# Designing a minibinder for the phosphohistidine phosphatase SixA

This site on bacterial SixA mixes greasy side chains, acidic groups and exposed strand backbone. How can a helical binder of 86 residues cover the first without depriving the others of polar partners?

Target: MRLYLVQHGEAHPEQVDPSRPLTEKGRKDVSKVAKFLEEAGIQIDTVWHSTKTRAIQTAEILAEAIKAKNIEQKEGLTPNDSVGTFKEELASREKDLMIVGHLPFLQKLASLLLTGSESQDLVAFQQAGIVCLEREQGKWQITWMIIPELIA

Starting binder: MSEEEERRRRHRRILEFQNEAARLIREAFREEGVDSPQEEQEAIVAMFMMGIEYLRRRGMTDEGFVSPKELERRFLDALAEALEER

Folding the sequences together gives this model.
Amino acid sequence: MRLYLVQHGEAHPEQVDPSRPLTEKGRKDVSKVAKFLEEAGIQIDTVWHSTKTRAIQTAEILAEAIKAKNIEQKEGLTPNDSVGTFKEELASREKDLMIVGHLPFLQKLASLLLTGSESQDLVAFQQAGIVCLEREQGKWQITWMIIPELIA
Amino acid sequence: MSEEEERRRRHRRILEFQNEAARLIREAFREEGVDSPQEEQEAIVAMFMMGIEYLRRRGMTDEGFVSPKELERRFLDALAEALEER
Repeated sequence: MRLYLVQHGEAHPEQVDPSRPLTEKGRKDVSKVAKFLEEAGIQIDTVWHSTKTRAIQTAEILAEAIKAKNIEQKEGLTPNDSVGTFKEELASREKDLMIVGHLPFLQKLASLLLTGSESQDLVAFQQAGIVCLEREQGKWQITWMIIPELIA
Repeated sequence: MSEEEERRRRHRRILEFQNEAARLIREAFREEGVDSPQEEQEAIVAMFMMGIEYLRRRGMTDEGFVSPKELERRFLDALAEALEER
């Protein structure tokens, strides 16, 4: 089972727009990553995203490129939500999944899956970046990561 | 093979290269008898980030990842630059 963890693209600060939508740069970065995934032949049926506008907008762009059929807004994916319940849900999941969310949530989730501790500063996420994890025989392993700056 | 097919193959290779490198690091930890999942995952992430930073510092993108000779040349340039910074 493959898990694709995505930090939302760059978003406007709350002082500029209370809903914090993606900036033009944020949309461009996410679009570059979306095109890369499409060209790499990555197809993911299900996308979960948080309730935040910036995560919704990021998920919408990526979902088209990966031909997702199920795009779900999930409660409990905001920056400071607990990661423990998602570890258990993910442990039994067989279908590949993309989660579009935030720091520190994604960093804590990745550390929890990879090492058993959410308190490790293990994975350096970047906005519009993707970290791919794989579960084989009950064990999680990091397989690759990509950032928009790597893409032309 | 078309230009689009070459680009798609290149993008798959970028991801496959990282996954293969990660597998080799895990094998090395196992062969050395190092039983530390945290150190193993940290080493893999560090390797990914060095690769990303190397490409960023060279102005390289996914388009530059195709040729083994070009990759070798860029590794040698990066090594030479790192030695000069010491």

All structures and effects here are predictions from a model, untested by experiment. Every replacement is made in the binder and compared with the baseline, the best design so far.

## Step 1

Q: What does K69E do?

A: It is predicted to weaken binding. Lys69, in helix 3, has no steady hold on the target, so contacts do not explain why the variant cannot be placed confidently.

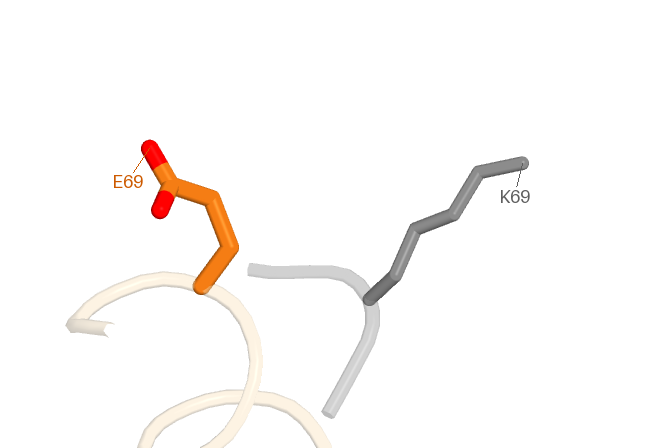
K69E overlaid on the earlier pose, with old side chain gray and new orange; target residues, blue in other close-ups, are too distant to appear. The close-ups each come from a single predicted structure, whose polar contacts are dashed; the discussion ignores those that don't recur across predictions.

## Step 2

Q: How do Q18M, R26L, Q41T and E42T fare together?

A: The design ranks lower. Met18 and Leu26 cannot keep their predecessors' hydrogen bonds to the backbone of target Met145 and Ile142. The short threonines also withdraw, Thr41 leaving target Leu114 and Thr42 only grazing target Leu122. Any of these losses could matter.

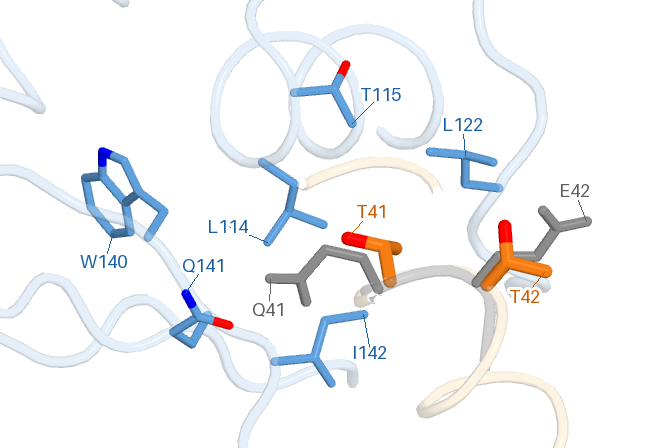
Q41T and E42T near target Leu114, Leu122 and Ile142.

## Step 3

Q: What about E42F alone?

A: Predicted binding is weaker. Glu42, in helix 2, rests against target Leu122. A ring might seem a natural partner for leucine, yet no reliable pose emerges, leaving the cause unclear.

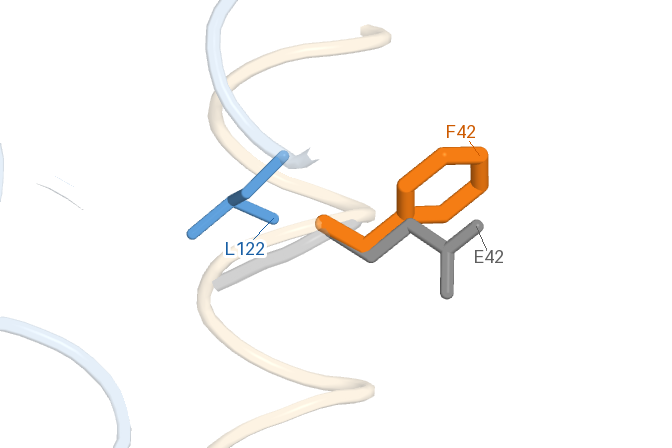
E42F beside target Leu122.

## Step 4

Q: What follows from L15D, R56Q and E63L?

A: Binding is much less likely, by the model, and the pose is uncertain. Leu15, in helix 1, lies against target Phe36, Ile42 and Trp144, where burying a charge is probably costly. Arg56's salt bridge to target Glu149 is also given up, and Glu63's contact with target Ala152 is disturbed.

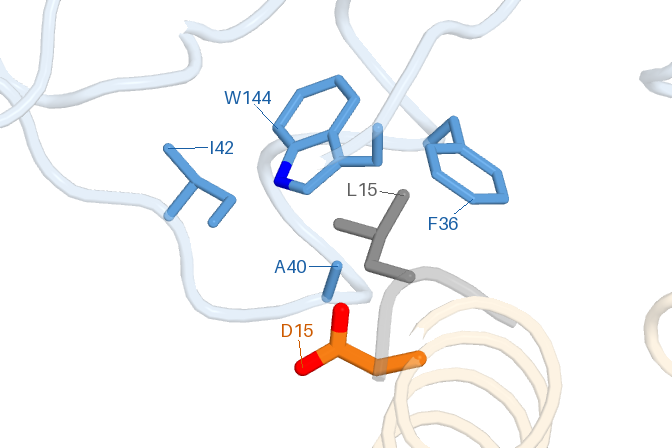
L15D overlaid on the earlier pose, near target Phe36, Ile42 and Trp144.

## Step 5

Q: And L15G with R56N?

A: This pair ranks far lower, with no dependable placement. Glycine offers the target's hydrophobic patch no side chain and tends to loosen helices, while asparagine cannot form a salt bridge with target Glu149. Either could contribute.

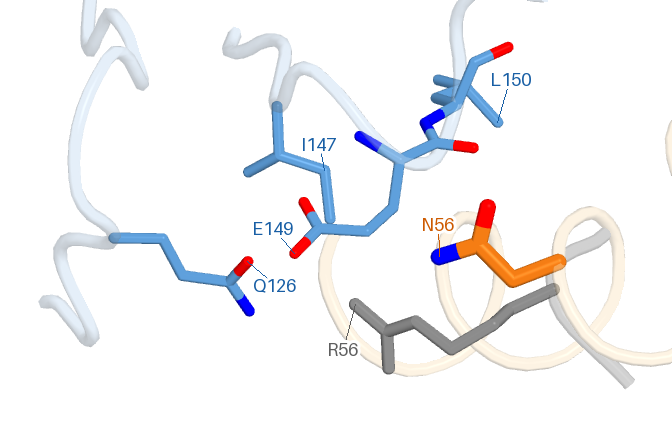
R56N near target Ile147, Glu149 and Leu150.

## Step 6

Q: How does the model judge H11N, Q38E, M49Q and R56A?

A: They are predicted to weaken binding. Asn11 keeps a hydrogen bond to target Glu39 but covers less surface than histidine, and Ala56 forfeits the salt bridge. Glu38 still touches target Thr115, and Gln49 adds a bond to target Ala124's backbone, evidently without offsetting the losses.

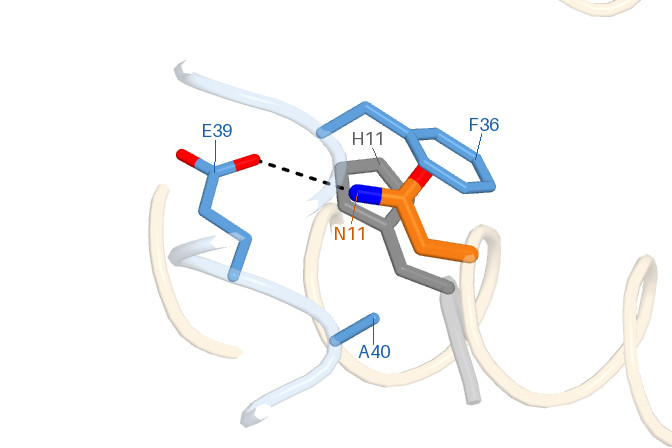
H11N beside target Phe36, Glu39 and Ala40.

## Step 7

Q: What happens with Q38K, E42M, V45L and T61W?

A: Predicted binding is much weaker. The original helix 2 residues meet target Thr115, Leu122, Val123 and Ile142, while the loop's Thr61 meets the target's tail. Crowding is plausible, but without a trustworthy pose no culprit stands out.

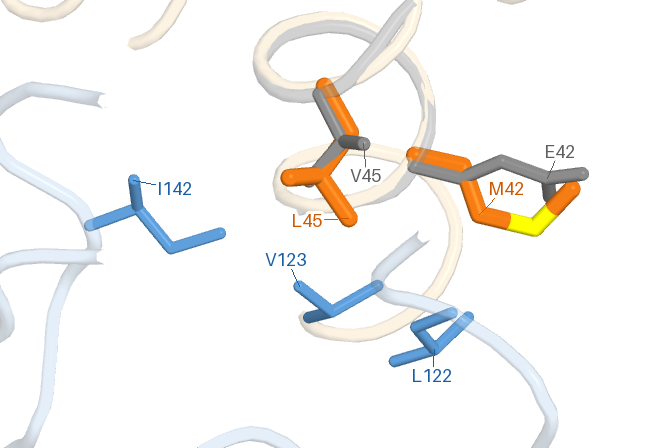
V45L and E42M near target Leu122, Val123 and Ile142.

## Step 8

Q: Where do L15K, Q18N, R26E and E42D leave the design?

A: It ranks far lower and has no settled pose. Lys15 would bring charge into the hydrophobic patch, and Asn18 may be too short to reach target Met145's backbone. Glu26 cannot donate arginine's hydrogen bond, and Asp42 offers target Leu122 less to rest on.

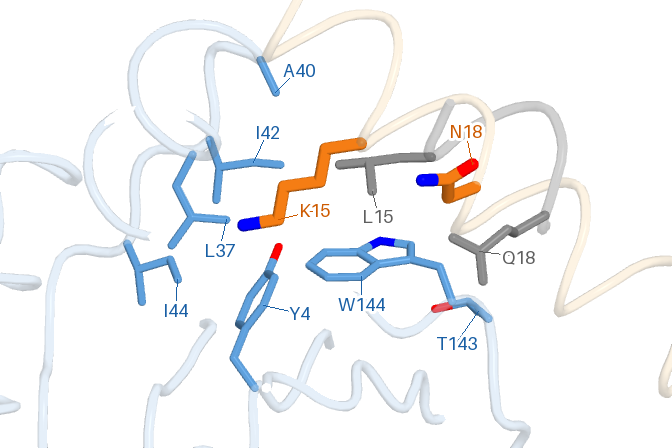
L15K and Q18N overlaid on the earlier pose, near target Ile42, Thr143 and Trp144.

## Step 9

Q: What do R8N, E42W and E63R do?

A: The variant is much less likely to bind, by the model. Arg8 in the baseline bonds to target Glu38's backbone, which asparagine may not reach. The contacts with target Leu122 and Ala152 are also at stake, and the uncertain pose cannot separate these effects.

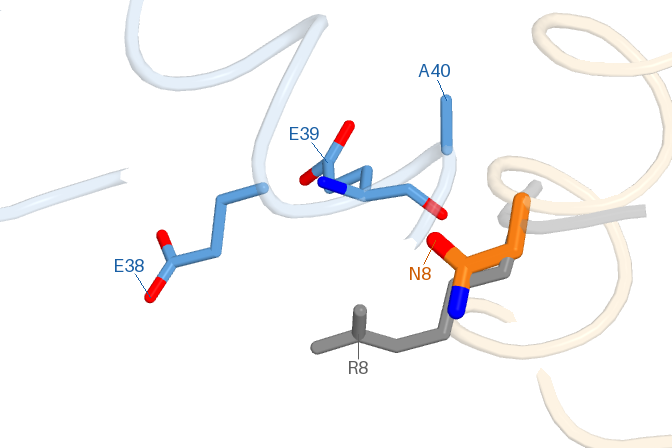
R8N near target Glu38, Glu39 and Ala40.

## Step 10

Q: And R8Y by itself?

A: Predicted binding is weaker, and the placement is unreliable. Arginine's flexible, positive side chain probably suits target Glu38 and Glu39 better than a neutral ring does.

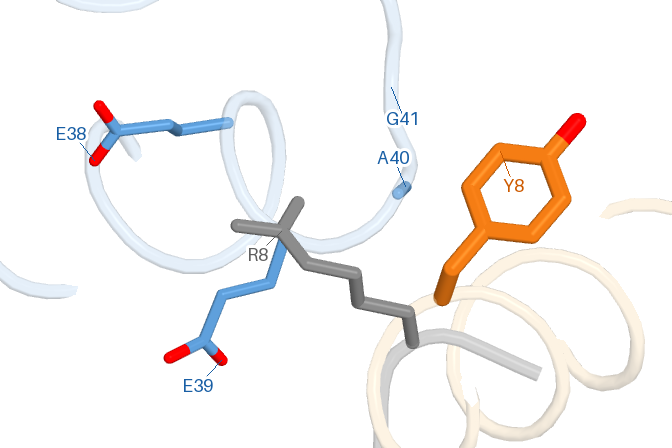
R8Y near target Glu38, Glu39 and Ala40.

## Step 11

Q: What comes of N19T and D62Q?

A: The pair ranks lower. Thr19 retains the backbone hydrogen bond to target Thr143 but loses the packing. Gln62 gives up Asp62's bonds to target Leu150 and Ala152, and its neighbors slip off Ala152, suggesting a loosened loop.

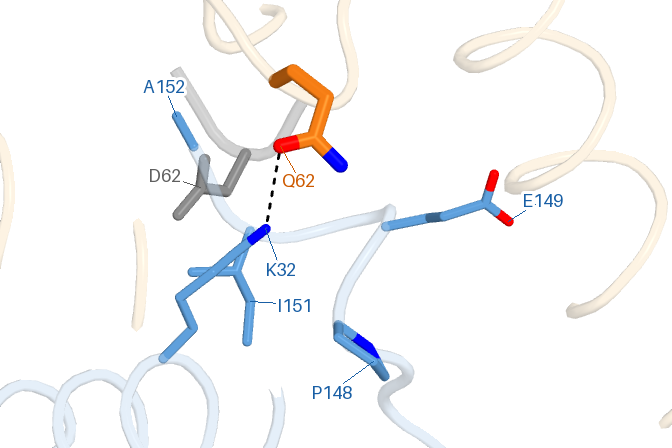
D62Q near target Ile151 and Ala152, with the old binder overlaid on the new pose.

## Step 12

Q: What is the effect of I14Y?

A: It is predicted to weaken binding. Tyr14 reaches target Ile146 and Leu150 and bonds to target Met145's backbone, but abandons isoleucine's contact with target Phe36. Binder Arg8, Asn19 and Thr61 lose contacts too, so the ring may unsettle the wider fit.

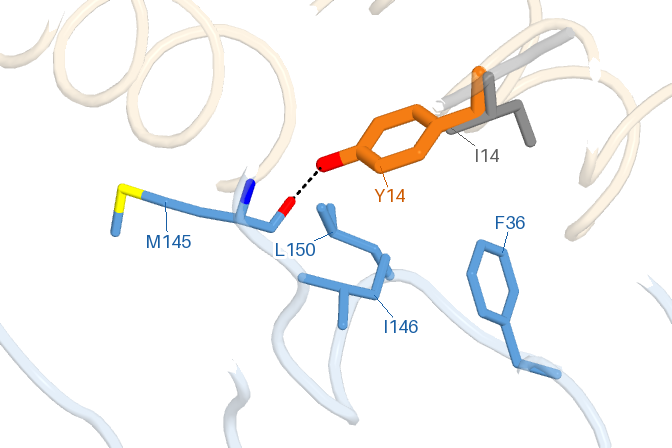
I14Y among target Phe36, Met145, Ile146 and Leu150.

## Step 13

Q: How do H11A, P37H, V45I and I52F perform?

A: Predicted binding is stronger, and this becomes the baseline. Phe52 extends isoleucine's contact with target Ile147 to Met145 and Leu150, covering more hydrophobic surface. His37 adds a bond to target Trp140's backbone, and Ile45 trades target Val123 for Leu122. Ala11 keeps histidine's packing without its hydrogen bond, while binder Asn19 loses its grip on target Thr143. The credit belongs to the set.

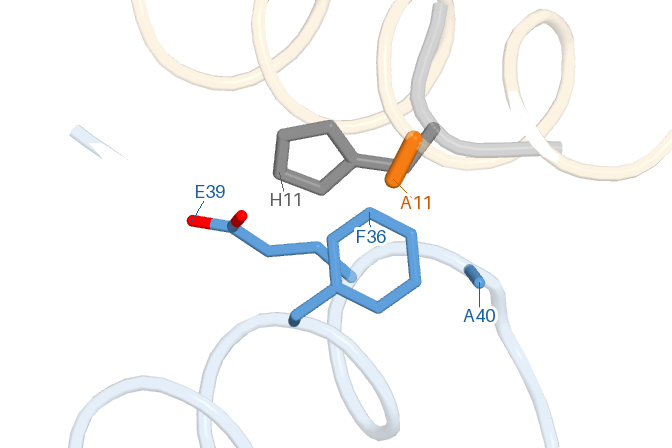
H11A beside target Phe36, Glu39 and Ala40.

## Step 14

Q: What does N19D do?

A: It ranks higher and is carried forward. Where Asn19 only brushes the target, Asp19 forms a salt bridge with target Arg2 and restores the backbone bond to target Thr143. Charge pairing probably steadies this part of helix 1.

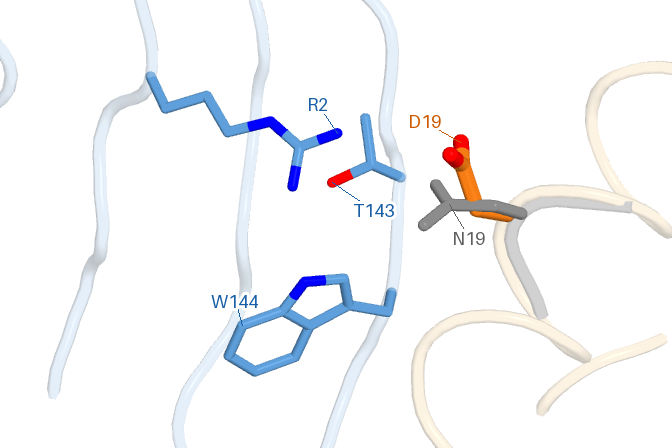
N19D near target Arg2, Thr143 and Trp144.

## Step 15

Q: What happens with R8E, L15Y and E63P?

A: Predicted binding is much weaker, with no credible pose. Arg8 has a salt bridge to target Glu38 in this baseline, so glutamate could turn attraction into repulsion. Tyr15 may crowd the hydrophobic patch, and Pro63 may distort the loop.

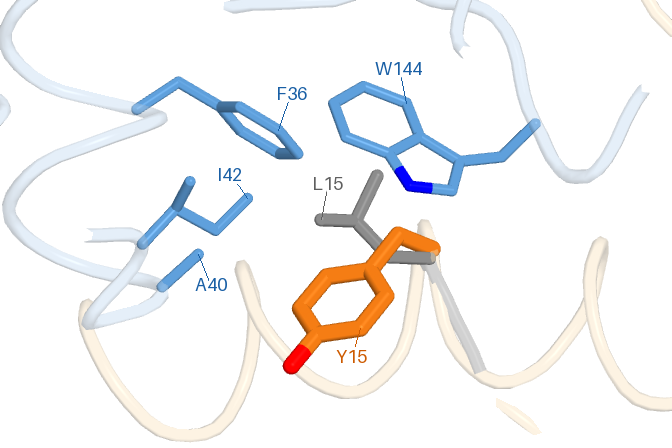
L15Y near target Phe36, Ile42 and Trp144.

## Step 16

Q: What about M49E with D62V?

A: The design is more likely to bind, by the model, and becomes the baseline. Glu49 exchanges packing on target Met145 for a bond to target Ala124's backbone. Asp62 has by now nearly lost touch, whereas Val62 lies against target Leu150 and bonds to it backbone to backbone. Its neighbors settle onto target Ile151, suggesting a better seated loop, though neither replacement is tested alone.

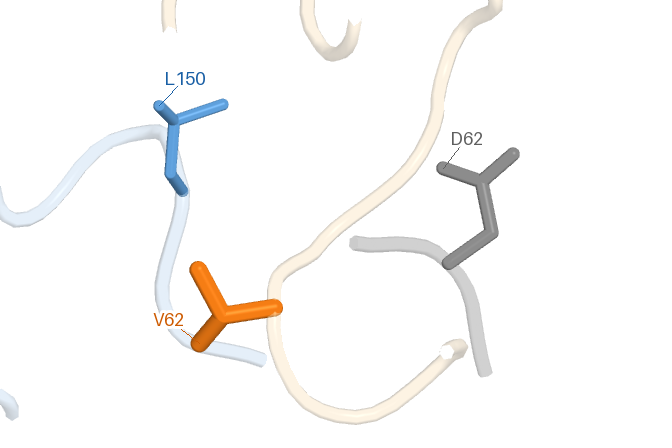
D62V beside target Leu150, with the old binder overlaid on the new pose.

## Step 17

Q: How do R10Y, A22R and R74E fare?

A: Together they are predicted to strengthen binding, and all are kept. Unlike Arg10, Tyr10 engages target Leu150 and Ile151, adding a bond to Leu150's backbone. Arg22 spans a gap that alanine barely crosses, bonding to target Ile142's backbone. These additions plausibly outweigh lost contacts, including Arg8's backbone bond. Position 74 stays clear of the target.

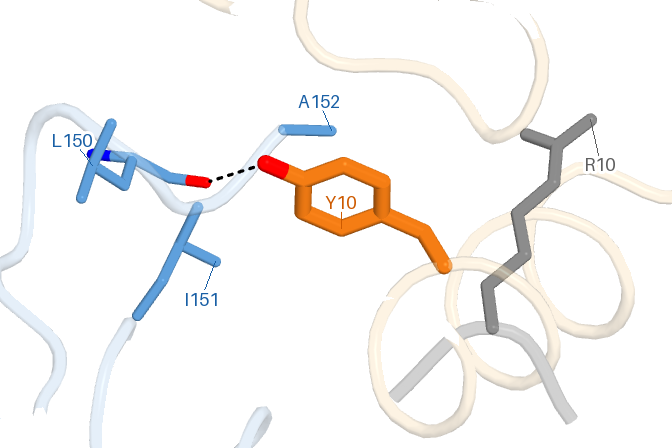
R10Y near target Leu150, Ile151 and Ala152.

## Step 18

Q: What follows from I14F, K69E and E85R?

A: The design ranks lower. Phe14 meets target Phe36 and Ile146 just as isoleucine does, but binder Tyr10 and Met60 lose target Leu150. Positions 69 and 85 make no steady target contact. The ring may displace its neighbors, although K69E also ranks lower alone.

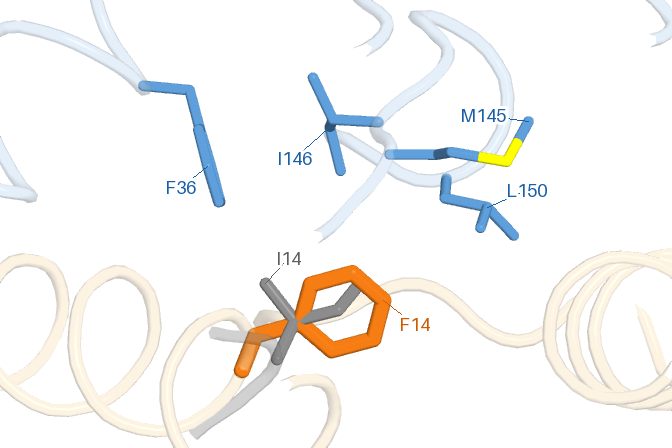
I14F among target Phe36, Met145, Ile146 and Leu150.

## What this target wants

The best design comes from step 17. It carries R10Y, H11A, N19D, A22R, P37H, V45I, M49E, I52F, D62V and R74E, and ranks far higher than the start, with a confidently predicted interface.

Final binder: MSEEEERRRYARRILEFQDEARRLIREAFREEGVDSHQEEQEAIIAMFEMGFEYLRRRGMTVEGFVSPKELEREFLDALAEALEER

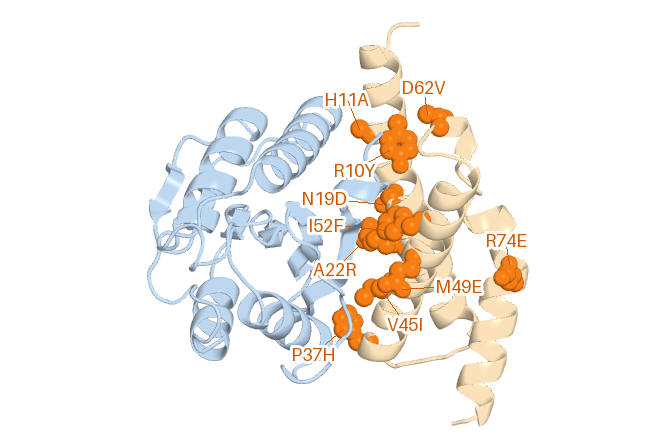
The final complex, with target pale blue, binder pale orange and changed side chains as orange spheres.

The predictions favor a hydrophobic center: binder Ile14 and Leu15 against target Phe36, with Ile44, Ile45, Phe48 and Phe52 covering the target from Ile142 to Leu150. Around it, they favor side chains that hydrogen-bond to exposed target backbone, as Tyr10, Gln18, Arg22, His37 and Gln41 do. Binder arginines 7, 26 and 56 pair with target Glu39, Glu136 and Glu149. Asp19 and Val62 arrive in higher-ranking designs, though their contacts do not persist in the final model.

The predictions discourage rings at binder positions 8, 14 and 42, and the charge reversal K69E. Every variant that replaces Leu15 or Arg56 also ranks lower, although always alongside other replacements.